Nanobody variants against a dynein light chain

The target is a dynein light chain from Opisthorchiidae, or possibly one domain of it: MSEQNATVKVCDMNEQKKSKVVQLAQEAVSRFNSSKEIAGYLKTKLEEAYEGNWHCIVGRDFGSKISQEEGNFIFFYIGDRAFQMYKFG

The starting nanobody, numbered sequentially along its chain: QVQLQESGGGLEQPGGSLRLSCATSGVISSLNNIGWYRQAPGKQRELVATFIRGSSPEYADFVEGRFTISRDNAKNTVYLQMNGLRPEDTAVYYCHALKFWGGRETAKLYWGQGTQVTVSS

Here is the predicted structure of the unmutated complex.
């Protein structure tokens, strides 16, 4: 039985934000099948919860190089799907 | 592993009250998130209230001050006091927890079996 566990690879968020973001991602994957819809849900929820412009990338195989505001970056997996969320702008 | 067991559901009249309990098998203060979701027939599971370590409890907008989440660390139990119940609160209520393991790399998600709350119309 596959659980909705998350494996965090890179994170500079405080523990409160980290756990909120992972919980939001679990909600997103339970509601939507498409990576685009998941990313959209997460962007909306992050901008509702925190100030600033948030960017969300969800997919199975991608590379990225970005700059972020300090304390506002996370990269993690749920299953084979990667999640990258950060605040910038 | 963390096991969660809900209790306290039942049938109530509109305006009535119920207190839900969620007993945890581990130390409740070690959990990163612990709280309540609900699922009404034909609807998606939705957050009701949650503790997130290091912050004040969060509540869904529909709670409108009617429910209060609380915990007793000595008993490893979290509670949901539900007042002013409405027919639209009818749902299965699930205890939910999140805990980071392995040096905080892995977040594991836990669910209870659920307890039915029914508010007569």
């Amino acid at each position: 039985m596959s659980e909705q566990n998350a494996t965090v690879k890179v994170c500079d968020m405080n523990e409160q934000k980290k756990s909120k973001v992972v919980q939001l991602a679990q909600e997103a994957v339970s509601r939507f099948n498409s990576s685009k819809e998941i990313a959209g849900y997460l962007k909306t929820k992050l901008e509702e919860a925190y100030e600033g412009n948030w960017h969300c990338i969800v997919g199975r195989d991608f590379g990225s190089k970005i700059s972020q505001e300090e304390g506002n970056f996370i990269f993690f997996y749920i299953g084979d799907r990667a999640f990258q969320m950060y605040k910038f702008g | 592993q963390v096991q969660l067991q809900e209790s306290g559901g039942g049938l109530e009249q509109p305006g009535g009250s119920l207190r839900l309990s969620c007993a945890t098998s581990g130390v409740i203060s070690s959990l990163n998130n612990i709280g309540w979701y609900r699922q009404a027939p034909g609807k998606q599971r939705e957050l009701v209230a949650t503790f997130i370590r290091g912050s004040s409890p969060e509540y869904a907008d529909f709670v409108e001050g009617r429910f209060t989440i609380s915990r007793d660390n000595a008993k490893n139990t979290v509670y949901l006091q539900m007042n002013g119940l409405r027919p639209e609160d009818t749902a299965v209520y699930y205890c939910h927890a999140l805990k980071f393991w392995g040096g905080r790399e892995t977040a594991k998600l836990y669910w209870g079996q659920g307890t039915q709350v029914t508010v007569s119309s």

All structures and binding effects here are computed, not measured.

Variant 1. A107→T/L109→I yields a binder predicted to grip the target less firmly than the starting design. In the binder's CDR3, A107 forms a backbone-to-backbone hydrogen bond with target strand residue A6, and L109 rests against target Q4 and Q26. Both replacements branch close to the backbone and might crowd this stretch, but the variant has no reliable pose in which to check.

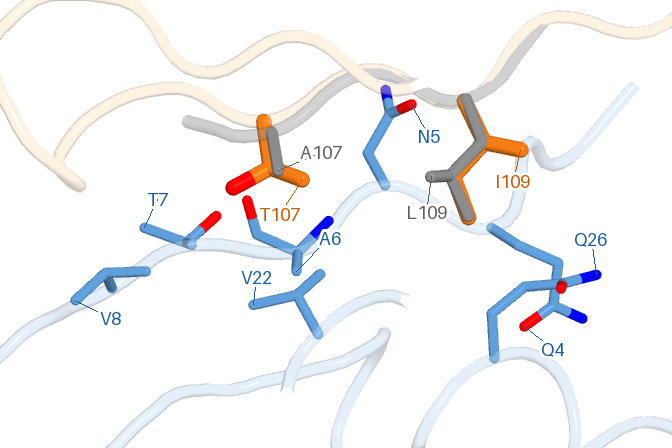
A107→T/L109→I laid onto the starting pose near target Q4, A6 and Q26, with old side chains gray, new ones orange and target residues blue. Here and below, any dashes link polar atoms that lie close in one sampled model; the text counts only contacts that most of the models share.

Variant 2. With I52→S/R53→D, predicted affinity falls sharply. In CDR2, I52 lies against target helix residues Q16 and K20, while R53 only grazes Q16. Serine gives up a hydrophobic surface, and aspartate puts a negative charge near the target's acidic E15. Either could hurt, and the model cannot place the variant with confidence.

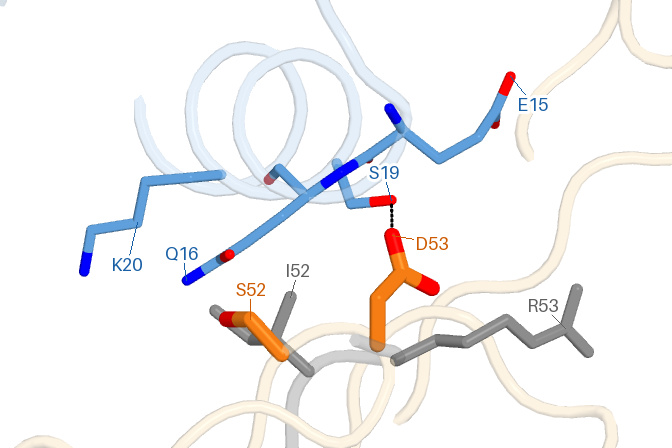
I52→S/R53→D with target E15, Q16, S19 and K20.

Variant 3. S55→N/L98→K pushes computed binding far downward. S55 in CDR2 touches target Q16, and L98 in CDR3 sits on V22 and Q23 of the same helix. No dependable pose emerges. Burying a charged lysine against a valine would be costly, which makes position 98 a suspect, though the asparagine may contribute.

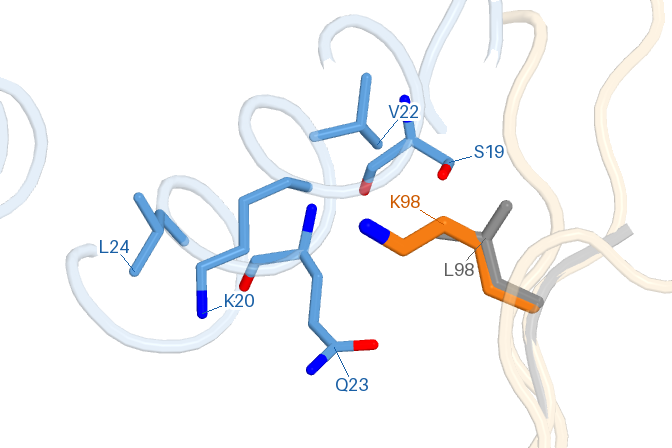
L98→K overlaid on the starting pose beside target V22 and Q23.

Variant 4. Set against the starting design, N33→R/A107→Y is predicted to bind much more weakly. N33 in CDR1 hydrogen bonds to target Q23 and to both the side chain and backbone of S19. Arginine is probably too long to reproduce that arrangement, and tyrosine adds bulk where the binder's A107 pairs with target A6. The new contacts are unknown because the pose is uncertain.

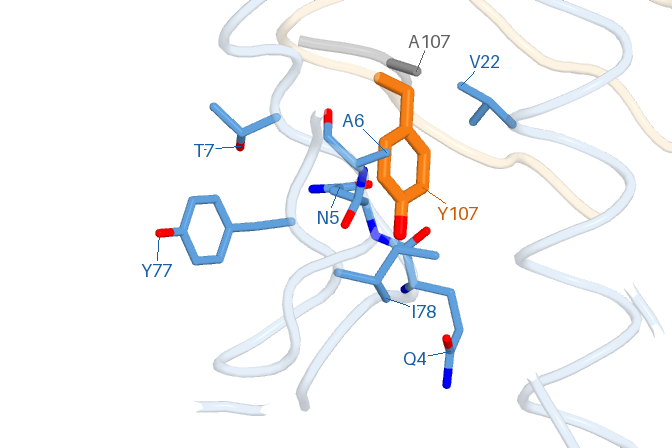
A107→Y superimposed on the starting pose near target N5, A6, Y77 and I78.

Variant 5. S55→N/F100→I gives a binder expected to hold the target far less firmly. The ring of F100 in CDR3 covers target K18, S19 and V22, a patch that the smaller isoleucine may fill poorly. The model finds no convincing placement, and because S55 beside target Q16 changes too, the loss cannot be assigned to the ring alone.

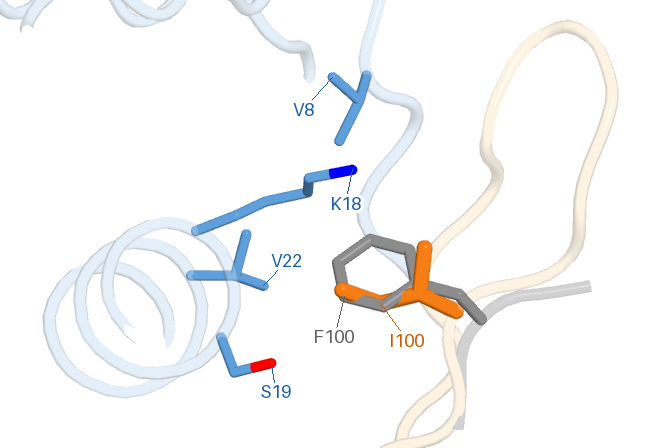
F100→I with target V8, K18, S19 and V22.

Variant 6. With S55→K/E58→L, modelled affinity drops steeply. E58 in CDR2 lies against target K20 and forms a salt bridge with it. Leucine cannot keep that charge pairing, while lysine at 55, beside target Q16, brings a positive charge toward the same region. Poorer charge matching is a reasonable inference, although the pose is unresolved.

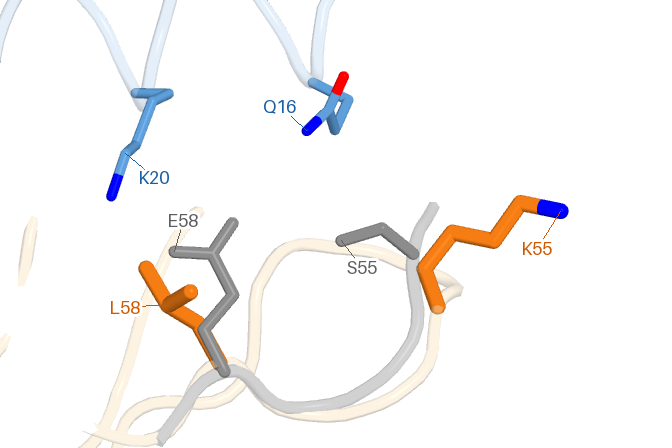
S55→K/E58→L placed on the starting pose next to target Q16 and K20.

Variant 7. L98→A/F100→Y sends predicted binding a long way down. The binder's L98 and F100 both meet target V22, forming a hydrophobic patch on the helix. Alanine removes much of one side chain, and tyrosine adds a hydroxyl to the other that may lack room or a partner. Without a trustworthy pose, both explanations stay tentative.

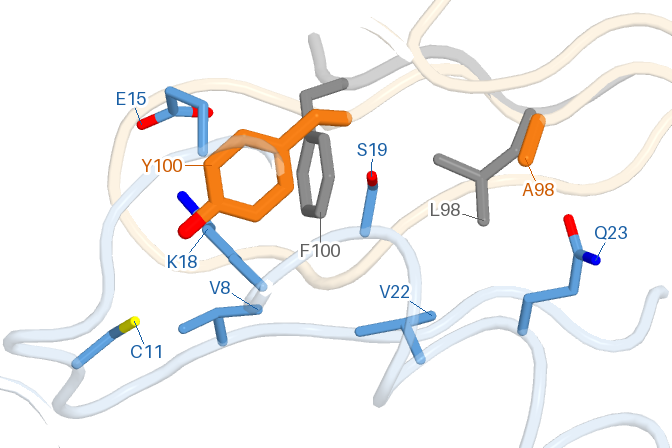
L98→A/F100→Y laid onto the starting pose by target K18, S19, V22 and Q23.

Variant 8. Compared with the starting design, E58→T/F100→I is computed to bind much more weakly. Threonine cannot form the salt bridge to target K20, and isoleucine again replaces the ring over K18, S19 and V22. No pose is secure. F100→I has now accompanied large losses with different partners, which suggests that the ring matters without isolating it.

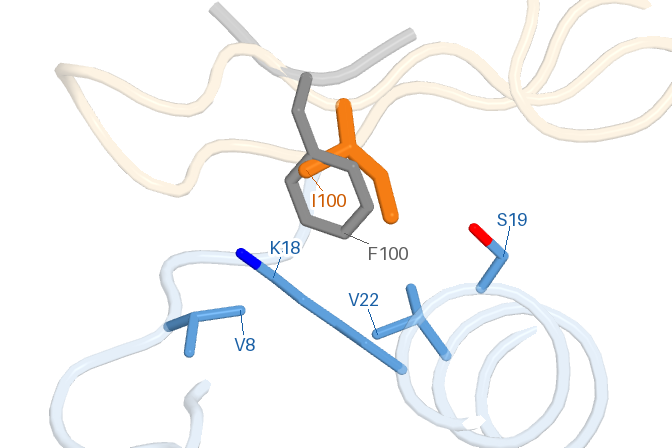
F100→I among target V8, K18, S19 and V22.

Variant 9. N32→I/I52→T produces a binder with a far looser predicted grip. N32 in CDR1 only brushes target E15 and S19, polar neighbors that offer isoleucine little. Threonine keeps the branching of I52 but presents less hydrocarbon to target Q16 and K20. The placement is again unreliable, so the starting sequence remains the best design so far.

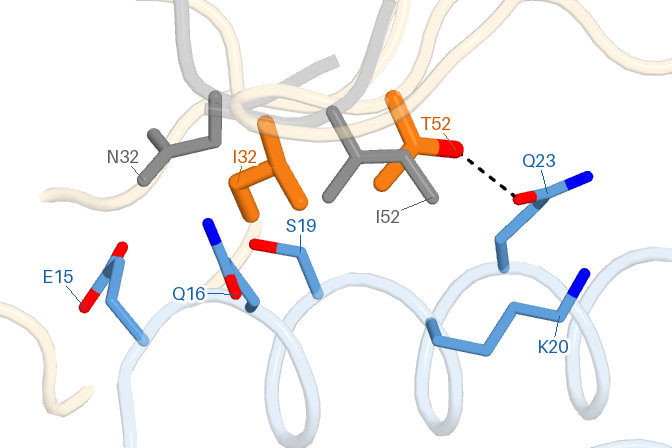
N32→I/I52→T with target E15, Q16, S19 and K20.

Variant 10. With W101→D/L109→F, predicted affinity rises sharply. Position 101 in CDR3 makes no lasting target contact with either side chain. F109 keeps leucine's contacts with target Q4 and Q26 and also reaches N5, A6 and V22, apparently filling the space between the target's N-terminal segment and its helix. Elsewhere, binder H96 gains a hydrogen bond to target Q26, binder T106 settles against target N5, and the backbone of framework R45 bonds to target R31. The contacts point toward the ring, though an indirect effect of D101 is possible. Both mutations are carried forward.

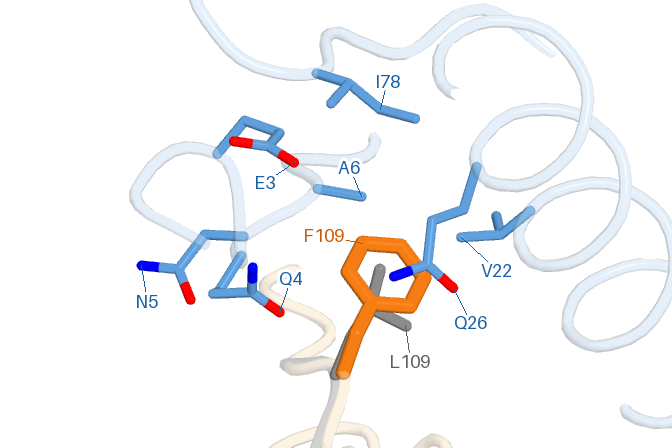
L109→F with target Q4, N5, A6, V22 and Q26.

Variant 11. E105→T/K108→Y pushes modelled binding upward from variant 10. Position 105 in CDR3 keeps its backbone hydrogen bond with target V8, and threonine generally suits such strand-like geometry. Where K108 only skimmed target N5, Y108 lies against it, offering a flat ring to the amide. Either change could help, and both join the best design so far.

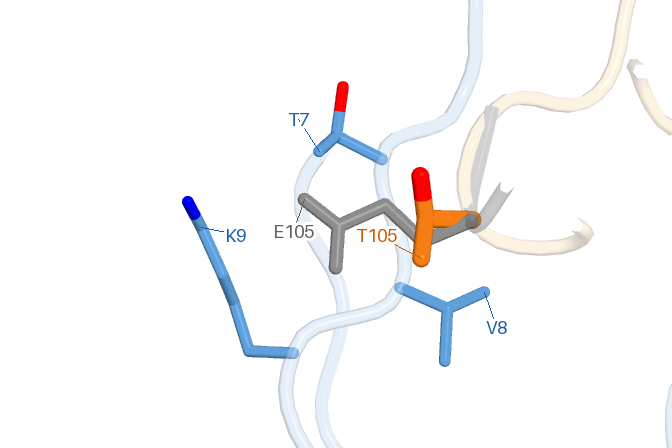
E105→T beside target T7, V8 and K9.

Variant 12. Measured only by prediction against variant 11, I34→V/R104→G binds tighter. Position 34 in CDR1 has no persistent target contact before or after. In CDR3, R104 had a salt bridge with target E15 at the start, but by now contributes just a backbone hydrogen bond to target K18, which glycine preserves. Binder R53 now pairs with E15. Glycine may ease the loop's shape or clear the way for R53, though V34 could also matter. This becomes the best design so far.

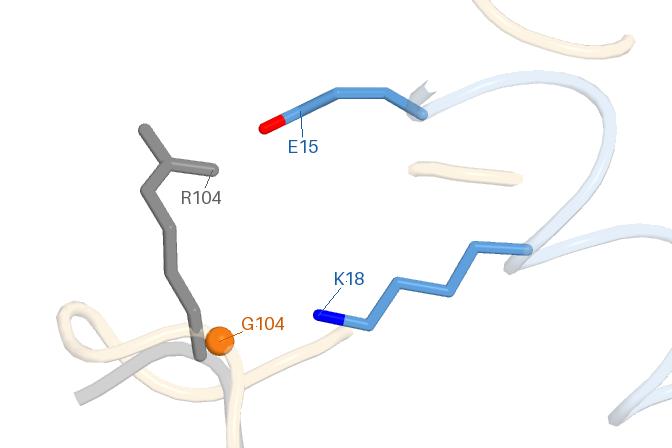
R104→G near target E15 and K18.

Variant 13. G104→V/F109→R yields a binder expected to grip far less firmly than variant 12. Valine restricts the backbone that bonds to target K18. Arginine replaces the ring nestled against target A6, V22 and Q26 with a flexible, charged chain. Either might disrupt CDR3, but no credible pose is available to tell them apart.

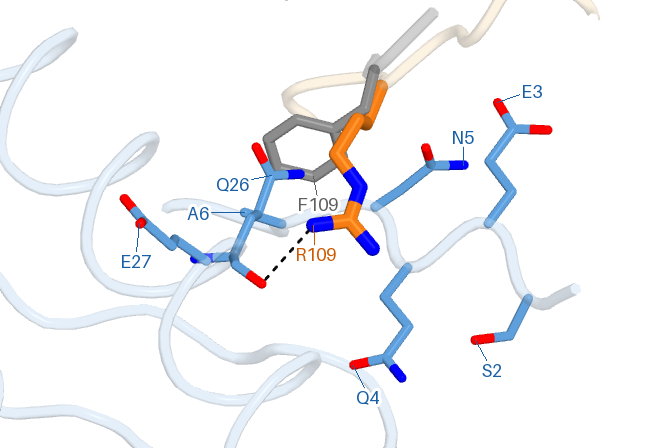
F109→R with target E3, Q4, A6 and Q26.

Variant 14. With Y108→K/F109→L, computed affinity falls below that of the best design so far. Both positions return to their starting residues. K108 scarcely reaches target N5, and L109 retains only Q26, losing Q4, N5, A6 and V22. Binder W111 picks up a contact with target M1, evidently too little to compensate. The result supports the aromatic pair without separating their contributions.

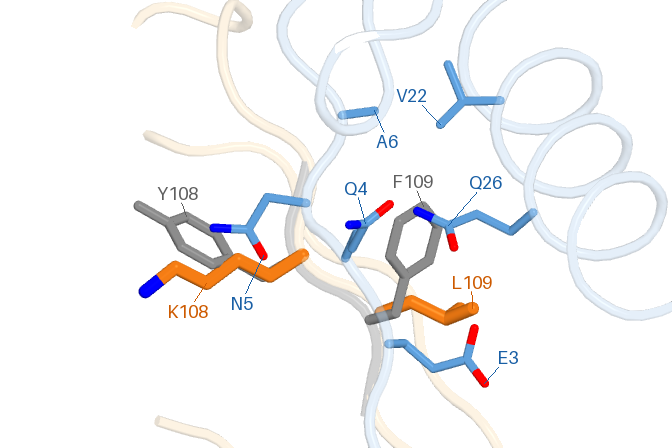
Y108→K/F109→L with target Q4, N5, A6, V22 and Q26.

Variant 15. G104→S/A107→S drives predicted binding far below that of variant 12. S107 preserves the backbone bond with target A6, but S104 loses the bond to target K18 and barely meets that residue. The salt bridge from binder R53 to target E15 also disappears. Since arginine supported the K18 bond earlier, glycine is not strictly required for it; serine may simply favor a different loop shape. The added hydroxyl at 107 could carry its own cost.

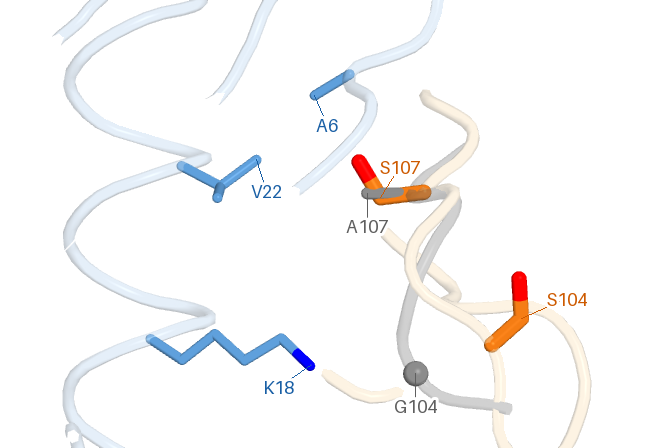
G104→S/A107→S with target A6, K18 and V22.

Variant 16. Against the best design so far, I52→Y/F109→R is predicted to bind much more weakly. Y52 keeps contact with target K20 but loses Q16. R109 forms a salt bridge with target E3 and both touches and hydrogen bonds to Q26, yet gives up Q4, N5, A6 and V22. Also lost are binder R45's bond to target R31, binder R53's salt bridge with target E15, and binder E58's packing against target K20. The new polar contacts apparently cannot repay these losses.

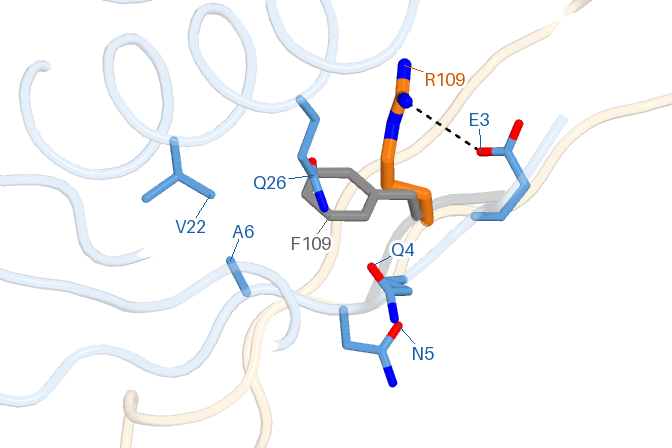
F109→R with target E3, Q4, N5, A6, V22 and Q26.

The best design overall is variant 12, which carries I34→V/W101→D/R104→G/E105→T/K108→Y/L109→F. It has a confidently modelled interface and is predicted to bind far better than the starting design.

Its sequence: QVQLQESGGGLEQPGGSLRLSCATSGVISSLNNVGWYRQAPGKQRELVATFIRGSSPEYADFVEGRFTISRDNAKNTVYLQMNGLRPEDTAVYYCHALKFDGGGTTAYFYWGQGTQVTVSS

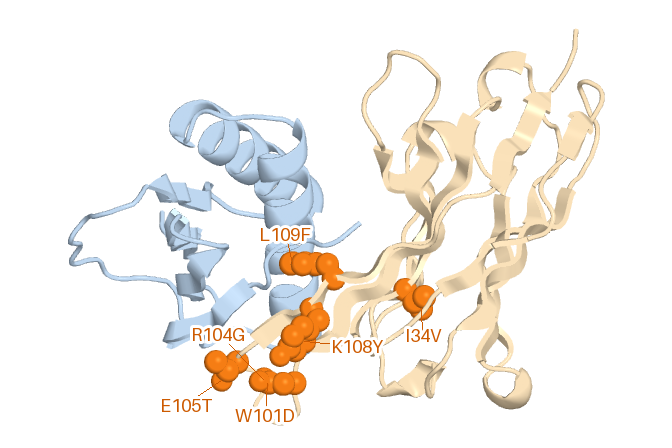
The whole final complex, with the target pale blue, the binder pale orange and side chains that differ from the start as orange spheres.

For this target, the predictions favor a binder that covers the helix from E15 to R31 while pairing CDR3 with the neighboring strand. Because mutations came in pairs, the preferences at individual positions are inferences.

Hydrophobic contact centers on target V22, met by the binder's L98, F100 and F109. The predictions favor leucine at 98, phenylalanine at 100 and 109, and tyrosine at 108 against target N5. Binder positions 105 and 107 hold target V8 and A6 through their backbones, with threonine and alanine the favored residues. Glycine suits 104, where the backbone bonds to target K18.

Along the helix, the favored design keeps N33 bonded to target S19 and Q23, H96 to target Q26, and I52 against target Q16 and K20. Opposite charges pair binder R53 with target E15 and binder E58 with target K20. The framework contributes as well, with Y37 bonding to target Q23 and E27, and Q44 and R45 to target R31.

The predictions argue against placing charge at binder positions 98 or 109, shrinking or altering the side chains at 52, 98 and 100, and removing the acid at 58. They also disfavor arginine at 33, asparagine or lysine at 55, serine or valine at 104, and anything tried that was larger than alanine at 107.